The target is phage tail assembly chaperone G from Enterococcus, possibly a single domain of it.

Target sequence: MIELQLKLDGKKKIFKANKVNPKTMRNLIVFYEKFEKEEYSELEALDAMIMIAVDIFKNPLLDFDAILEGFDSFEEMMQALEQVMVQIQEIESDGKKSKTGKK

Starting antibody Fv, numbered sequentially along each chain: VH: EVQLQQPGPVLVKPGASVRMSCKASGYTFTSYYMNWVKQSHGKSLEWIGIINPNNGKTKYNQKFKGKATLTVDTSSSTAYMELNSLTSEDSAVYYCTRPPLLGIFKRDRDYWGQGTSVTVSS VL: DVVLTQTPLSLPVNIGDQASISCKSTKSLVNIYGLLQLDWYLQKPGQSPQLLIYLSKKRASGVPDRFSGSGSGTDFTLKISRVEAEDLGVYYCFQSFDDYTFGSGTKLEIK

Folding the sequences together gives this model.
């Protein structure tokens, strides 16, 4: 389960996704490749990661501004976005591990 | 500024339980996972488990399932580990630590407590 | 389970020498994003471990550029270009790809 928690209209809200579709997964891989190559400014990398998070959950209440406004600090927002990426990695690894063994 | 404060050495008897604390300060406690690490004989490091303070979810090293229990008290920004049914093999230094996740956006450093030395003796 | 094998277990050096420490994994540590989930820690005498290198090659905050990491899916190297007295201690590799495990450690010490 992939989860993102933030404040929406002053209340705690949790967004959930079971899977990441192939297009969004490709966009994540391209994002990390560009980030590793230092092809982003810090602002560009932030904006790209926020938009990827929007695409992951596909919820009309979760847009670019909802993520920017949903945290008490920049540090909390960045940590939450990275936790989403860790959760995706865990789901993909566990699925492969339990289904076919190690690759 | 970020600190993880752990208690000093404890001496306990075999068969007992011990609960040790890790008090966090200088950051938002619920925003970061907390890990626990055992170090035997000053050289062996073993990961015990991880807790998400925001929702209390835990994941344990299989070796420590049933031995260690991780909890948090968010009102006091404190993580806890309880070890049960102590034996001499549990004598070690126990660290709490806050590692960076992927570290991509904020190049955070890790933070470690000073460690709590647990000695199990008859 | 992923096993990390460090070599050498003990590395005697003189101050100013180059040092090289190897960590070999029984399983590829490349995650779904193409990142190598292998870190390096230093534990100086009497201290807690501290992170030196994360994602195989990225230096943690405050780590001098004489430290460098490299590697591929299973083979990783930590290099110190010129050893200083403050670099002495035990170096551990650590993987977070599949569960979490540490290597057995490499003690960097004066000849």
């Amino acid at each position: 389960m992939i989860e993102l928690q933030l404040k929406l209209d002053g209340k705690k809200k949790i967004f959930k996704a079971n899977k990441v579709n192939p297009k969004t997964m490709r966009n994540l891989i391209v994002f990390y490749e560009k980030f590793e190559k230092e092809e982003y400014s810090e602002l560009e990398a932030l904006d790209a990661m926020i938009m990827i998070a929007v695409d992951i959950f596909k919820n009309p209440l979760l847009d670019f501004d909802a993520i920017l406004e949903g945290f008490d600090s920049f540090e909390e927002m960045m940590q939450a976005l990275e936790q989403v990426m860790v959760q995706i990695q865990e789901i993909e690894s566990d699925g492969k591990k339990s289904k076919t063994g190690k690759k | 500024e970020v600190q993880l404060q752990q208690p000093g050495p404890v001496l306990v008897k075999p068969g007992a339980s011990v609960r040790m604390s890790c008090k966090a300060s200088g950051y938002t406690f619920t925003s970061y996972y907390m890990n626990w690490v055992k170090q035997s004989h000053g050289k062996s490091l073993e990961w015990i488990g991880i807790i998400n303070p925001n929702n209390g979810k835990t994941k344990y090293n299989q070796k420590f399932k049933g031995k260690a229990t991780l909890t948090v008290d968010t009102s006091s920004s404190t993580a806890y580990m309880e070890l049960n049914s102590l034996t001499s093999e549990d004598s070690a230094v126990y660290y709490c630590t806050r590692p960076p996740l992927l570290g991509i956006f904020k190049r955070d450093r890790d933070y470690w407590g000073q460690g709590t030395s647990v000695t199990v003796s008859s | 389970d992923v096993v990390l094998t460090q070599t050498p277990l003990s590395l005697p050096v003189n101050i100013g020498d180059q040092a090289s420490i190897s960590c070999k994994s029984t399983k590829s540590l490349v995650n779904i994003y193409g990142l190598l989930q292998l870190d390096w820690y230093l534990q100086k005498p009497g201290q807690s471990p501290q992170l030196l290198i994360y994602l195989s090659k990225k230096r943690a905050s405050g780590v001098p550029d004489r430290f460098s990491g490299s590697g591929s899916g299973t083979d990783f190297t930590l290099k110190i270009s010129r050893v200083e007295a403050e670099d002495l201690g035990v170096y551990y590799c650590f993987q977070s790809f599949d569960d979490y495990t540490f290597g057995s450690g490499t003690k960097l010490e004066i000849k």

All structures and outcomes below are computed predictions, and none has been tested experimentally.

The first variant combines VH F105Y and VL F97I. VH F105, in CDR-H3, lies against target A45, M49, M78 and E82, while VL F97 only grazes target Q89 and S93. The predicted interface is about as stable as before, and the starting design remains the running best. VH Y105 lies instead against target F74, E75 and M78, apparently trading one hydrophobic contact surface for another, and VL I97 stays peripheral.

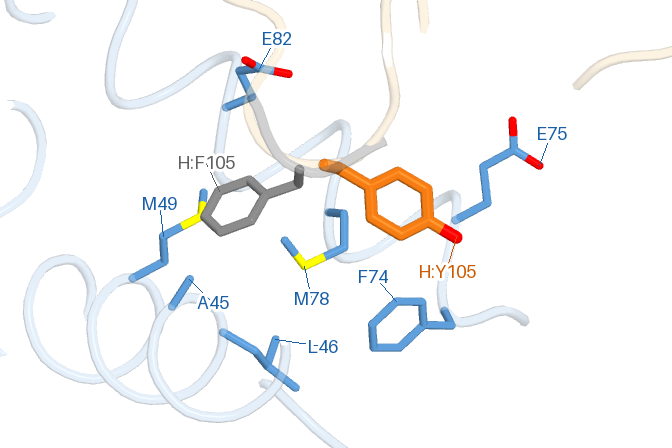
VH F105Y near target M49, F74, E75 and M78, with the old side chain in gray, the new one in orange and target residues in blue. Each close-up shows one of several predicted models, with close polar atoms joined by dashes; only those that persist from model to model count as bonds in the text.

VH L102R and VH F105L alter two CDR-H3 residues, the first touching target V86 and the second the patch around target M78. Introducing them is expected to lower binding. The variant has no reliable modelled pose, so its contacts cannot be read. A charge beside nonpolar surface or the loss of the ring could be responsible.

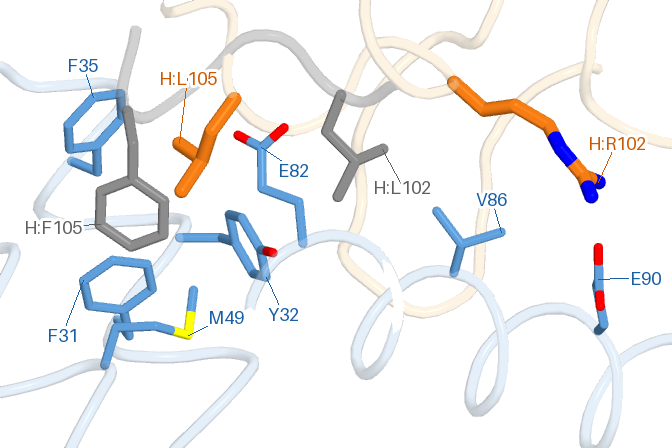
VH F105L and L102R laid onto the earlier design's pose, near target Y32, M49, E82 and V86.

VH L102I replaces the leucine against target V86, and VH K106P replaces a lysine with no stable contact. Against the running best, the pair is predicted to leave binding essentially unchanged. VH I102 keeps the contact with target V86, as suits a similarly sized hydrophobic residue, and VH P106 just brushes target E42.

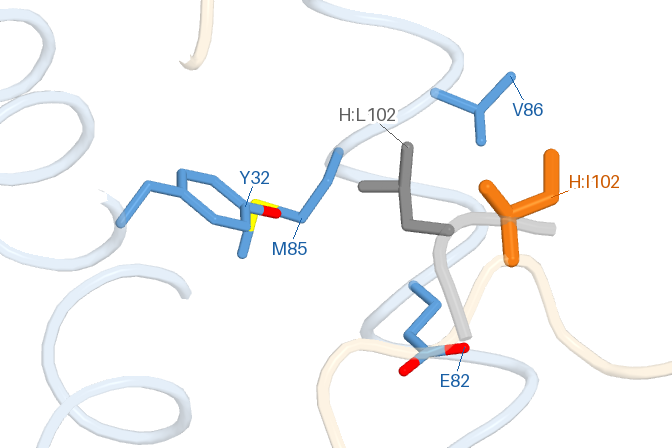
VH L102I near target Y32, E82, M85 and V86.

VH F105R is paired with VL Y33V, which removes a CDR-L1 ring that touches target L28, Y32 and M85 and hydrogen-bonds to the M85 backbone. In this binder, the replacements make little difference to predicted binding. The pose shifts, VH R105 forms salt bridges with target E75 and E82, and VL V33 meets target L28, I29 and Y32. The charge pairing may offset lost interactions, including the backbone hydrogen bond from VH I104 to target E82.

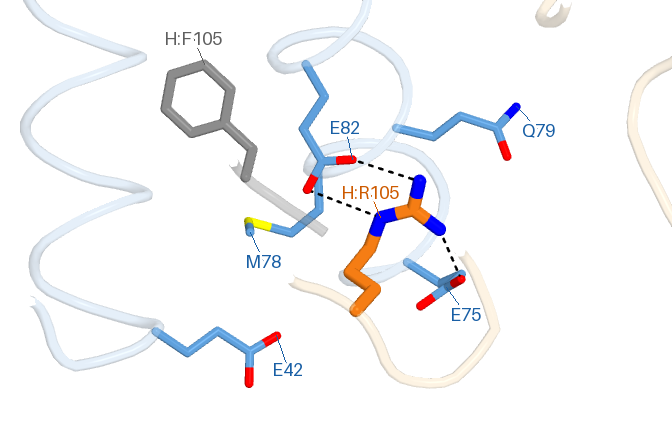
VH F105R near target E75, M78, Q79 and E82, with the old binder laid onto the new pose.

VL K27N and VL I32V both fall in CDR-L1, where K27 has no lasting contact and I32 rests against target M25, I88, Q89 and E92. Modelled engagement of the target persists at about the same level. VL N27 remains uninvolved. The shorter VL V32 loses target I88, but VL Y33 picks up target M25 and I88, which plausibly compensates.

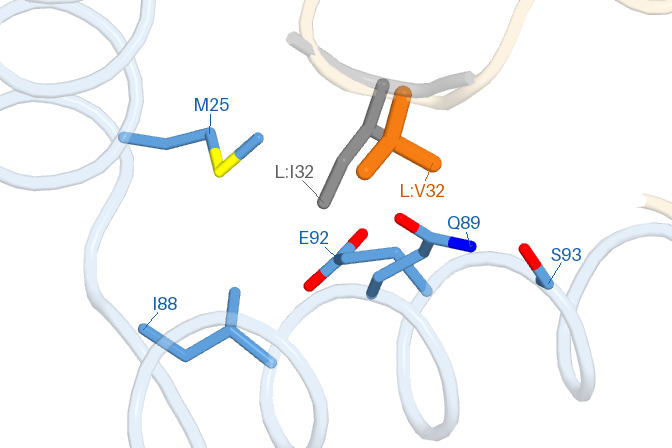
VL I32V near target M25, I88, Q89 and E92.

VH F105Y returns alongside VH S31Y, at a CDR-H1 serine whose backbone hydrogen-bonds to target Q83. Predicted affinity improves, and this variant becomes the running best. In a shifted pose, VH Y31 covers target E76, Q79 and A80 and hydrogen-bonds to E76. VH Y105 meets target F74 and M78 and keeps the backbone bond to E82. Since F105Y brought no gain in its earlier pairing, the added ring at VH 31 is the likelier contributor, though neither replacement is tested alone.

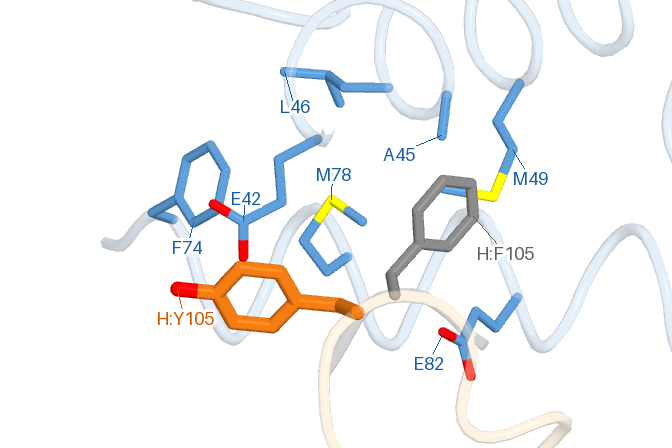
VH F105Y near target M49, F74, M78 and E82.

VH L101V shortens a CDR-H3 residue spanning target Q79, E82 and Q83. It comes with VL F97I, at a residue whose backbone now hydrogen-bonds to target S93. The predicted interface is much less stable. The binder moves, VH V101 reaches only target E82, VL I97 grazes target K97, and VH Y31 loses target E76. Valine may be too short to lie along this helix, particularly as VL F97I was tolerated earlier, albeit in a different pose.

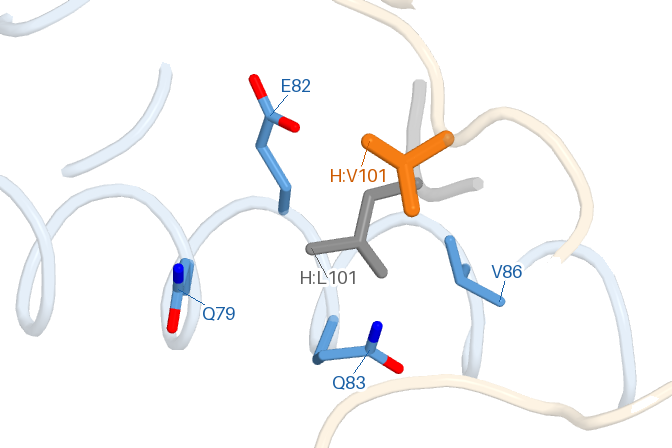
VH L101V near target Q79, E82, Q83 and V86.

VH I104N is combined with VL D99Y. VH I104 sits among target F31, F35, M49 and M85, whereas VL D99 makes no consistent contact. Introducing the pair is expected to lower binding. In an altered pose, VH N104 retains target M49 and the backbone bond to E82 but loses both phenylalanines and M85, and VL Y99 stays uninvolved. A polar amide is probably a poor match for this hydrophobic pocket.

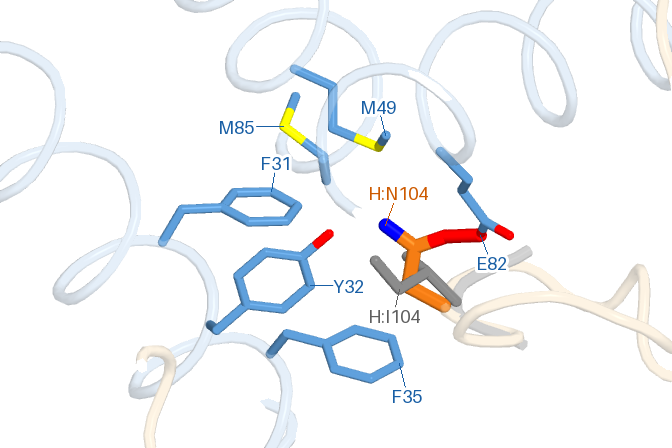
VH I104N near target F31, F35, M49, E82 and M85.

VH K57Y and VL D98Y replace a CDR-H2 lysine that skims target M1 and a CDR-L3 aspartate with no steady partner. The variant is predicted to bind about as well as the running best, which is retained. VH Y57 touches target E90 and hydrogen-bonds to D94, and VL Y98 meets target K96. These contacts with charged, probably exposed residues seem to add little, and VL Y33 meanwhile loses target M25 and I88.

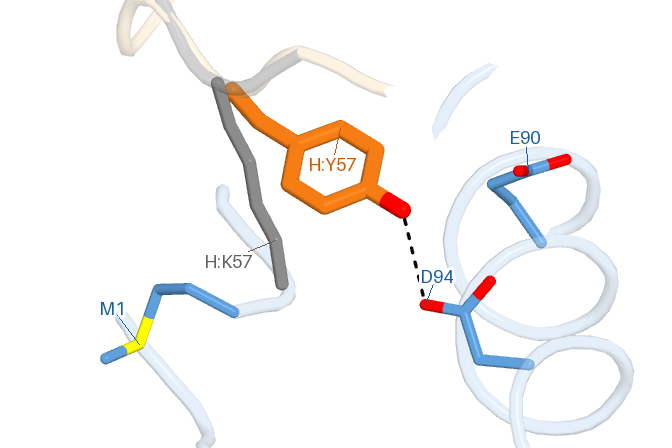
VH K57Y near target M1, E90 and D94.

VH I104V trims the residue in the pocket by target F35 and M49, and VL I32L reshapes the one touching target M25 and E92. In this binder, the pair boosts predicted binding and is carried forward as the running best. VH V104 contacts target F35, M49, M78 and E82, while VL L32 keeps only target E92. VH L102 also reaches target E82, and the VH K106 backbone bonds to target E42. The smaller valine may let CDR-H3 seat more closely, but its effect is not isolated.

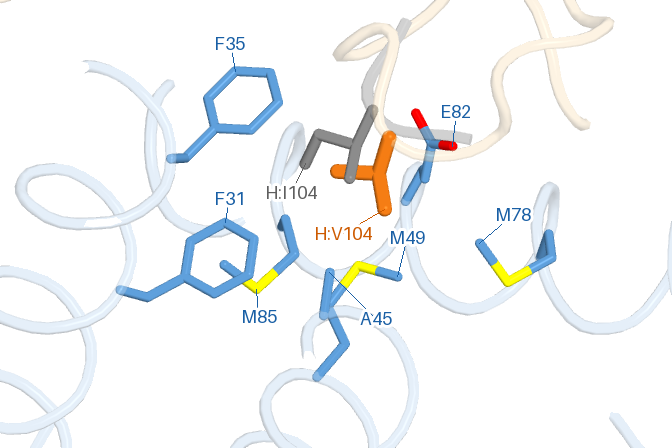
VH I104V near target F31, F35, M49, M78 and E82.

VH Y31S and VH V104I restore two starting residues, removing the tyrosine against target Q79 and A80 and enlarging the valine by target F35 and M78. Modelled engagement wanes sharply. The pose changes, and VH S31 offers only a backbone bond to target Q83. VH I104 adds target F31 and Y32 but loses M78, and the bond from VH K106 to target E42 disappears. The lost ring and the reseated loop may both contribute.

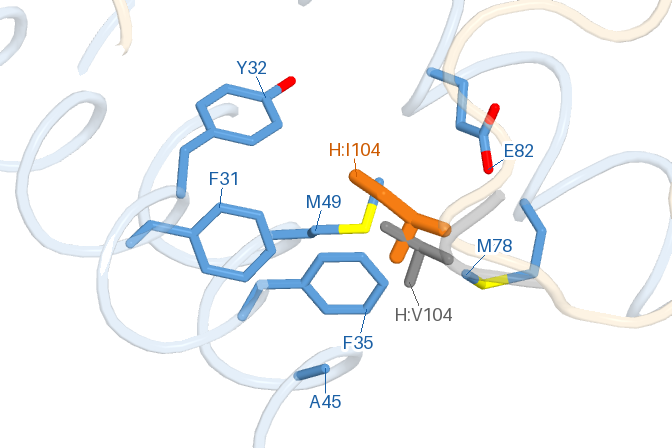
VH V104I near target F31, Y32, F35, M49 and M78.

VL L35R changes a CDR-L1 leucine lying against target Y32 and E36, and VL F97N changes a residue that now has no stable contact. Predicted affinity is severely compromised. VL R35 keeps target Y32 but forms no salt bridge with E36, and VL N97 stays out of contact. The hydrogen bonds from VH Y33 to target E90 and from VH K106 to target E42 are lost. Leucine may suit this site better than a charged residue, although the local contacts do not explain so large a drop.

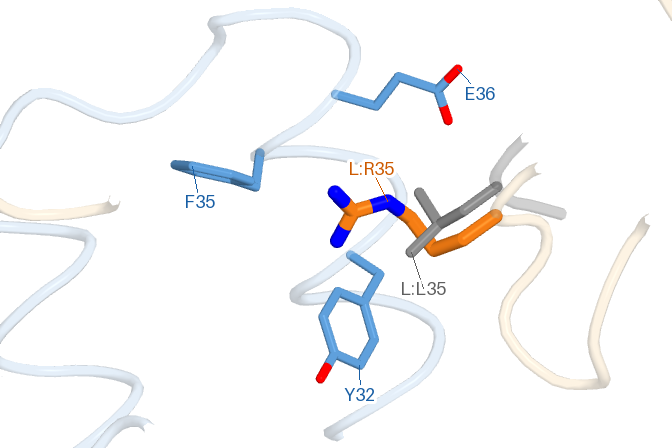
VL L35R near target Y32, F35 and E36.

VH L101F and VL L32K replace leucines that touch target Q79, E82 and V86, and target E92, respectively. The interface is predicted to be far less stable. The binder shifts, and both VH F101 and VH L102 lose target V86. VL K32 merely grazes target M25 and K96, without pairing with E92. Together with the valine variant, this suggests that leucine fits VH 101 better than either a smaller or a larger residue, though the lysine may share the cost.

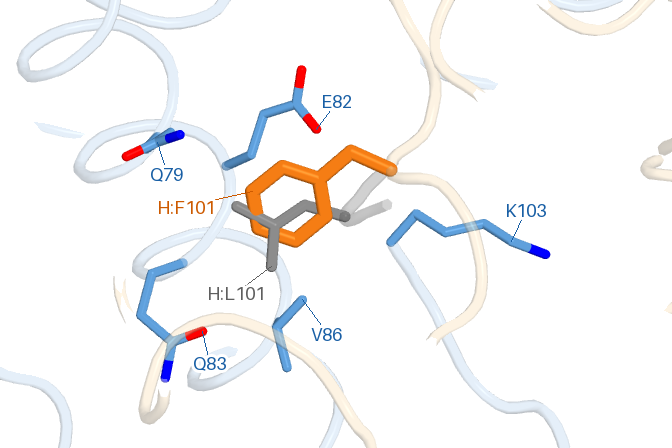
VH L101F near target Q79, E82, Q83 and V86.

VH Y31S and VH Y105F remove the tyrosines that contact target Q79 and A80, and target F74, E75 and M78. Introducing them is expected to lower binding substantially. In a displaced pose, VH S31 hardly reaches target E76 and Q79. VH F105 turns toward target A45 and L46, keeping M78 but losing its backbone bond to E82. Both variants that restore serine at VH 31 fare badly, consistent with a role for the ring there.

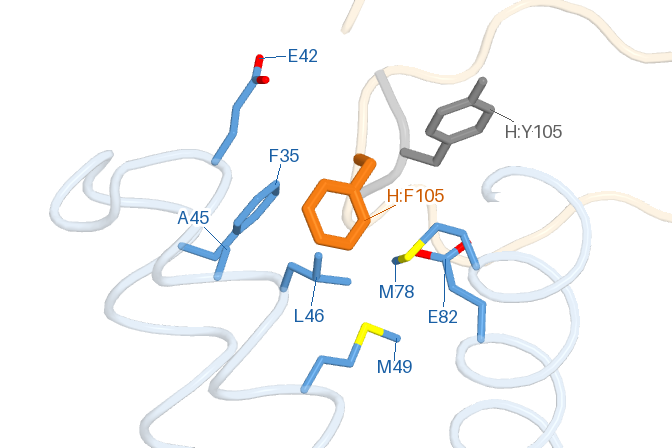
VH Y105F near target A45, L46, M78 and E82.

VH Y32M replaces a CDR-H1 tyrosine that touches and hydrogen-bonds to target Q79, and VH P100L replaces a CDR-H3 proline with no steady contact. Against the running best, the variant is predicted to be a better binder, and it takes over that place. VH M32 still touches target Q79 without the hydrogen bond, and VH L100 makes no stable contact. New hydrogen bonds join VH T28 to target E76, the VH T30 backbone to target Q83, and VH Y31 to the target Q5 backbone. The benefit thus appears indirect, perhaps through a resettling of the loops.

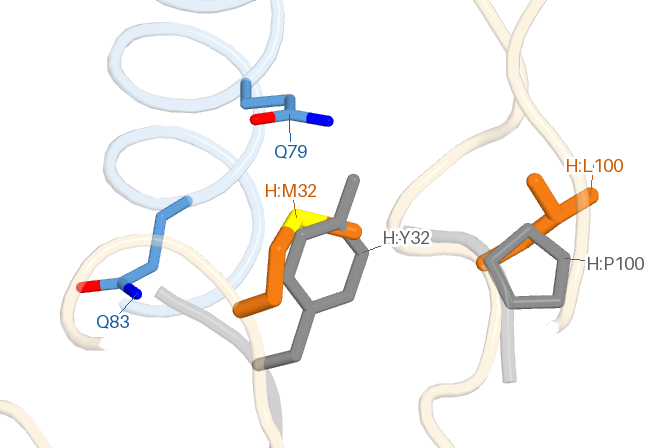
VH Y32M and P100L near target Q79 and Q83.

VH G103L adds a side chain where the CDR-H3 backbone bonds to target E82, and VL L32F enlarges the residue against target E92. In this binder, the pair greatly reduces predicted binding. VH L103 enters the pocket of target F31, A45, M49, M78 and L81, and VL F32 moves to target M25 and I29. However, the pose shifts, VH L101 loses target Q83 and V86, and VH L102 loses target Y32. Filling the pocket from this position seems to displace the neighbouring leucines.

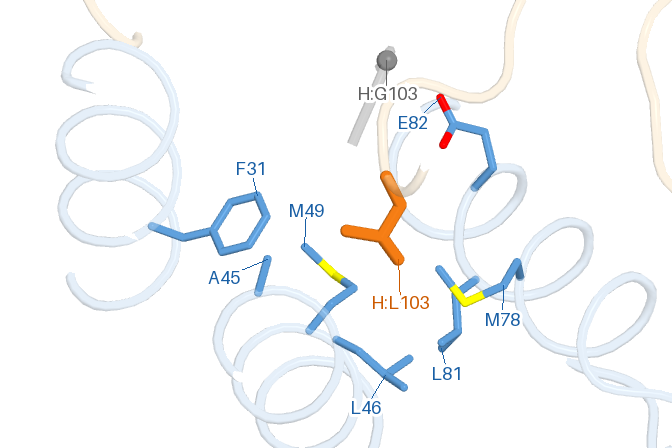
VH G103L near target F31, M49, M78, L81 and E82, with the old binder laid onto the new pose.

VH Y105F is next paired with VL L35K, changing the residues against target F74, E75 and M78, and target Y32 and E36. Modelled engagement falls steeply. The binder repositions, and VH F105 keeps only target M78, losing its backbone bond to E82. VL K35 gains salt bridges with target E33 and E36, which evidently do not rescue the variant. Both replacements repeat a change seen in another weakened variant, loss of the VH 105 hydroxyl or a positive charge at VL 35, so either may matter.

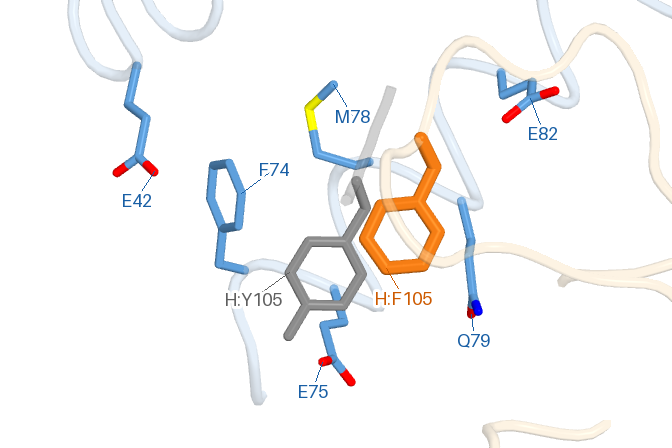
VH Y105F near target F74, E75, M78 and E82.

VH Y31W replaces a tyrosine that touches target F71, E76 and A80 and hydrogen-bonds to the target Q5 backbone. It comes with VH G103A, at the glycine bonded to target E82. Predicted affinity is markedly compromised. In a changed pose, VH W31 touches target Q5, F71 and E76 but loses A80 and the Q5 hydrogen bond. VH A103 loses its bond to target E82. Even a methyl group may disturb this tight part of the loop, though the tryptophan could also be responsible.

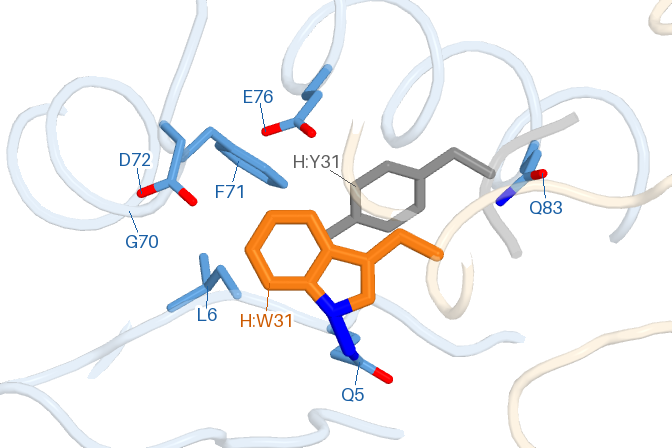
VH Y31W near target Q5, F71, E76 and Q83.

The best design overall carries VH S31Y, Y32M, P100L, I104V and F105Y, with VL I32L. It is predicted to bind far better than the starting design, and its interface is modelled with confidence.

Final sequence: VH: EVQLQQPGPVLVKPGASVRMSCKASGYTFTYMYMNWVKQSHGKSLEWIGIINPNNGKTKYNQKFKGKATLTVDTSSSTAYMELNSLTSEDSAVYYCTRPLLLGVYKRDRDYWGQGTSVTVSS VL: DVVLTQTPLSLPVNIGDQASISCKSTKSLVNLYGLLQLDWYLQKPGQSPQLLIYLSKKRASGVPDRFSGSGSGTDFTLKISRVEAEDLGVYYCFQSFDDYTFGSGTKLEIK

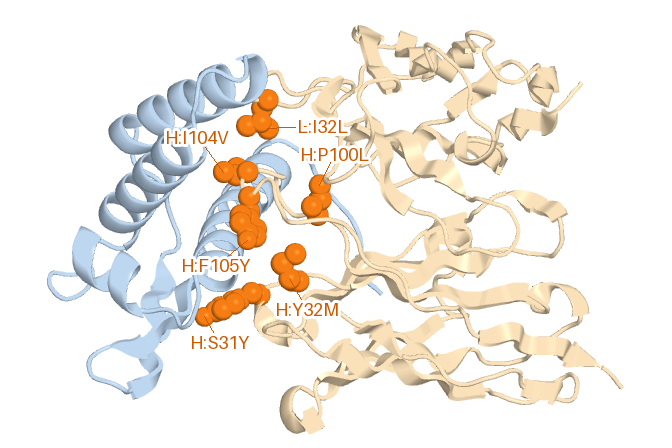
The final complex, with the target in pale blue, the binder in pale orange and the side chains that differ from the start as orange spheres.

The predictions favor a binder whose CDR-H3 backbone, from VH 102 to 105, hydrogen-bonds to target E82 while its side chains cover the surrounding hydrophobic surface. The preferred residues are leucine at VH 101 along target Q79 to V86, an aliphatic residue at VH 102, glycine at VH 103, and a small hydrophobic valine at VH 104 by target F35, M49 and M78. Tyrosine is favored at VH 105 by target F74 and M78, although phenylalanine and arginine give comparable results in the starting background. CDR-H1 benefits from a tyrosine at VH 31, between target Q5, F71, E76 and A80, with methionine at VH 32 and leucine at VH 100 supporting it, apparently indirectly. On the VL side, the predictions favor aliphatic residues at 32, by target E92, and at 35, by target Y32 and E36.

Because the replacements come in pairs, the changes to avoid are also inferred: a side chain at VH 103, a polar residue at VH 104, a resized VH 101, loss of either introduced tyrosine, and positive charges at VH 102, VL 32 or VL 35. Extra salt bridges or peripheral aromatic contacts bring no predicted gain here, and variants that pull VH 101 or 102 away from the target helix fare poorly.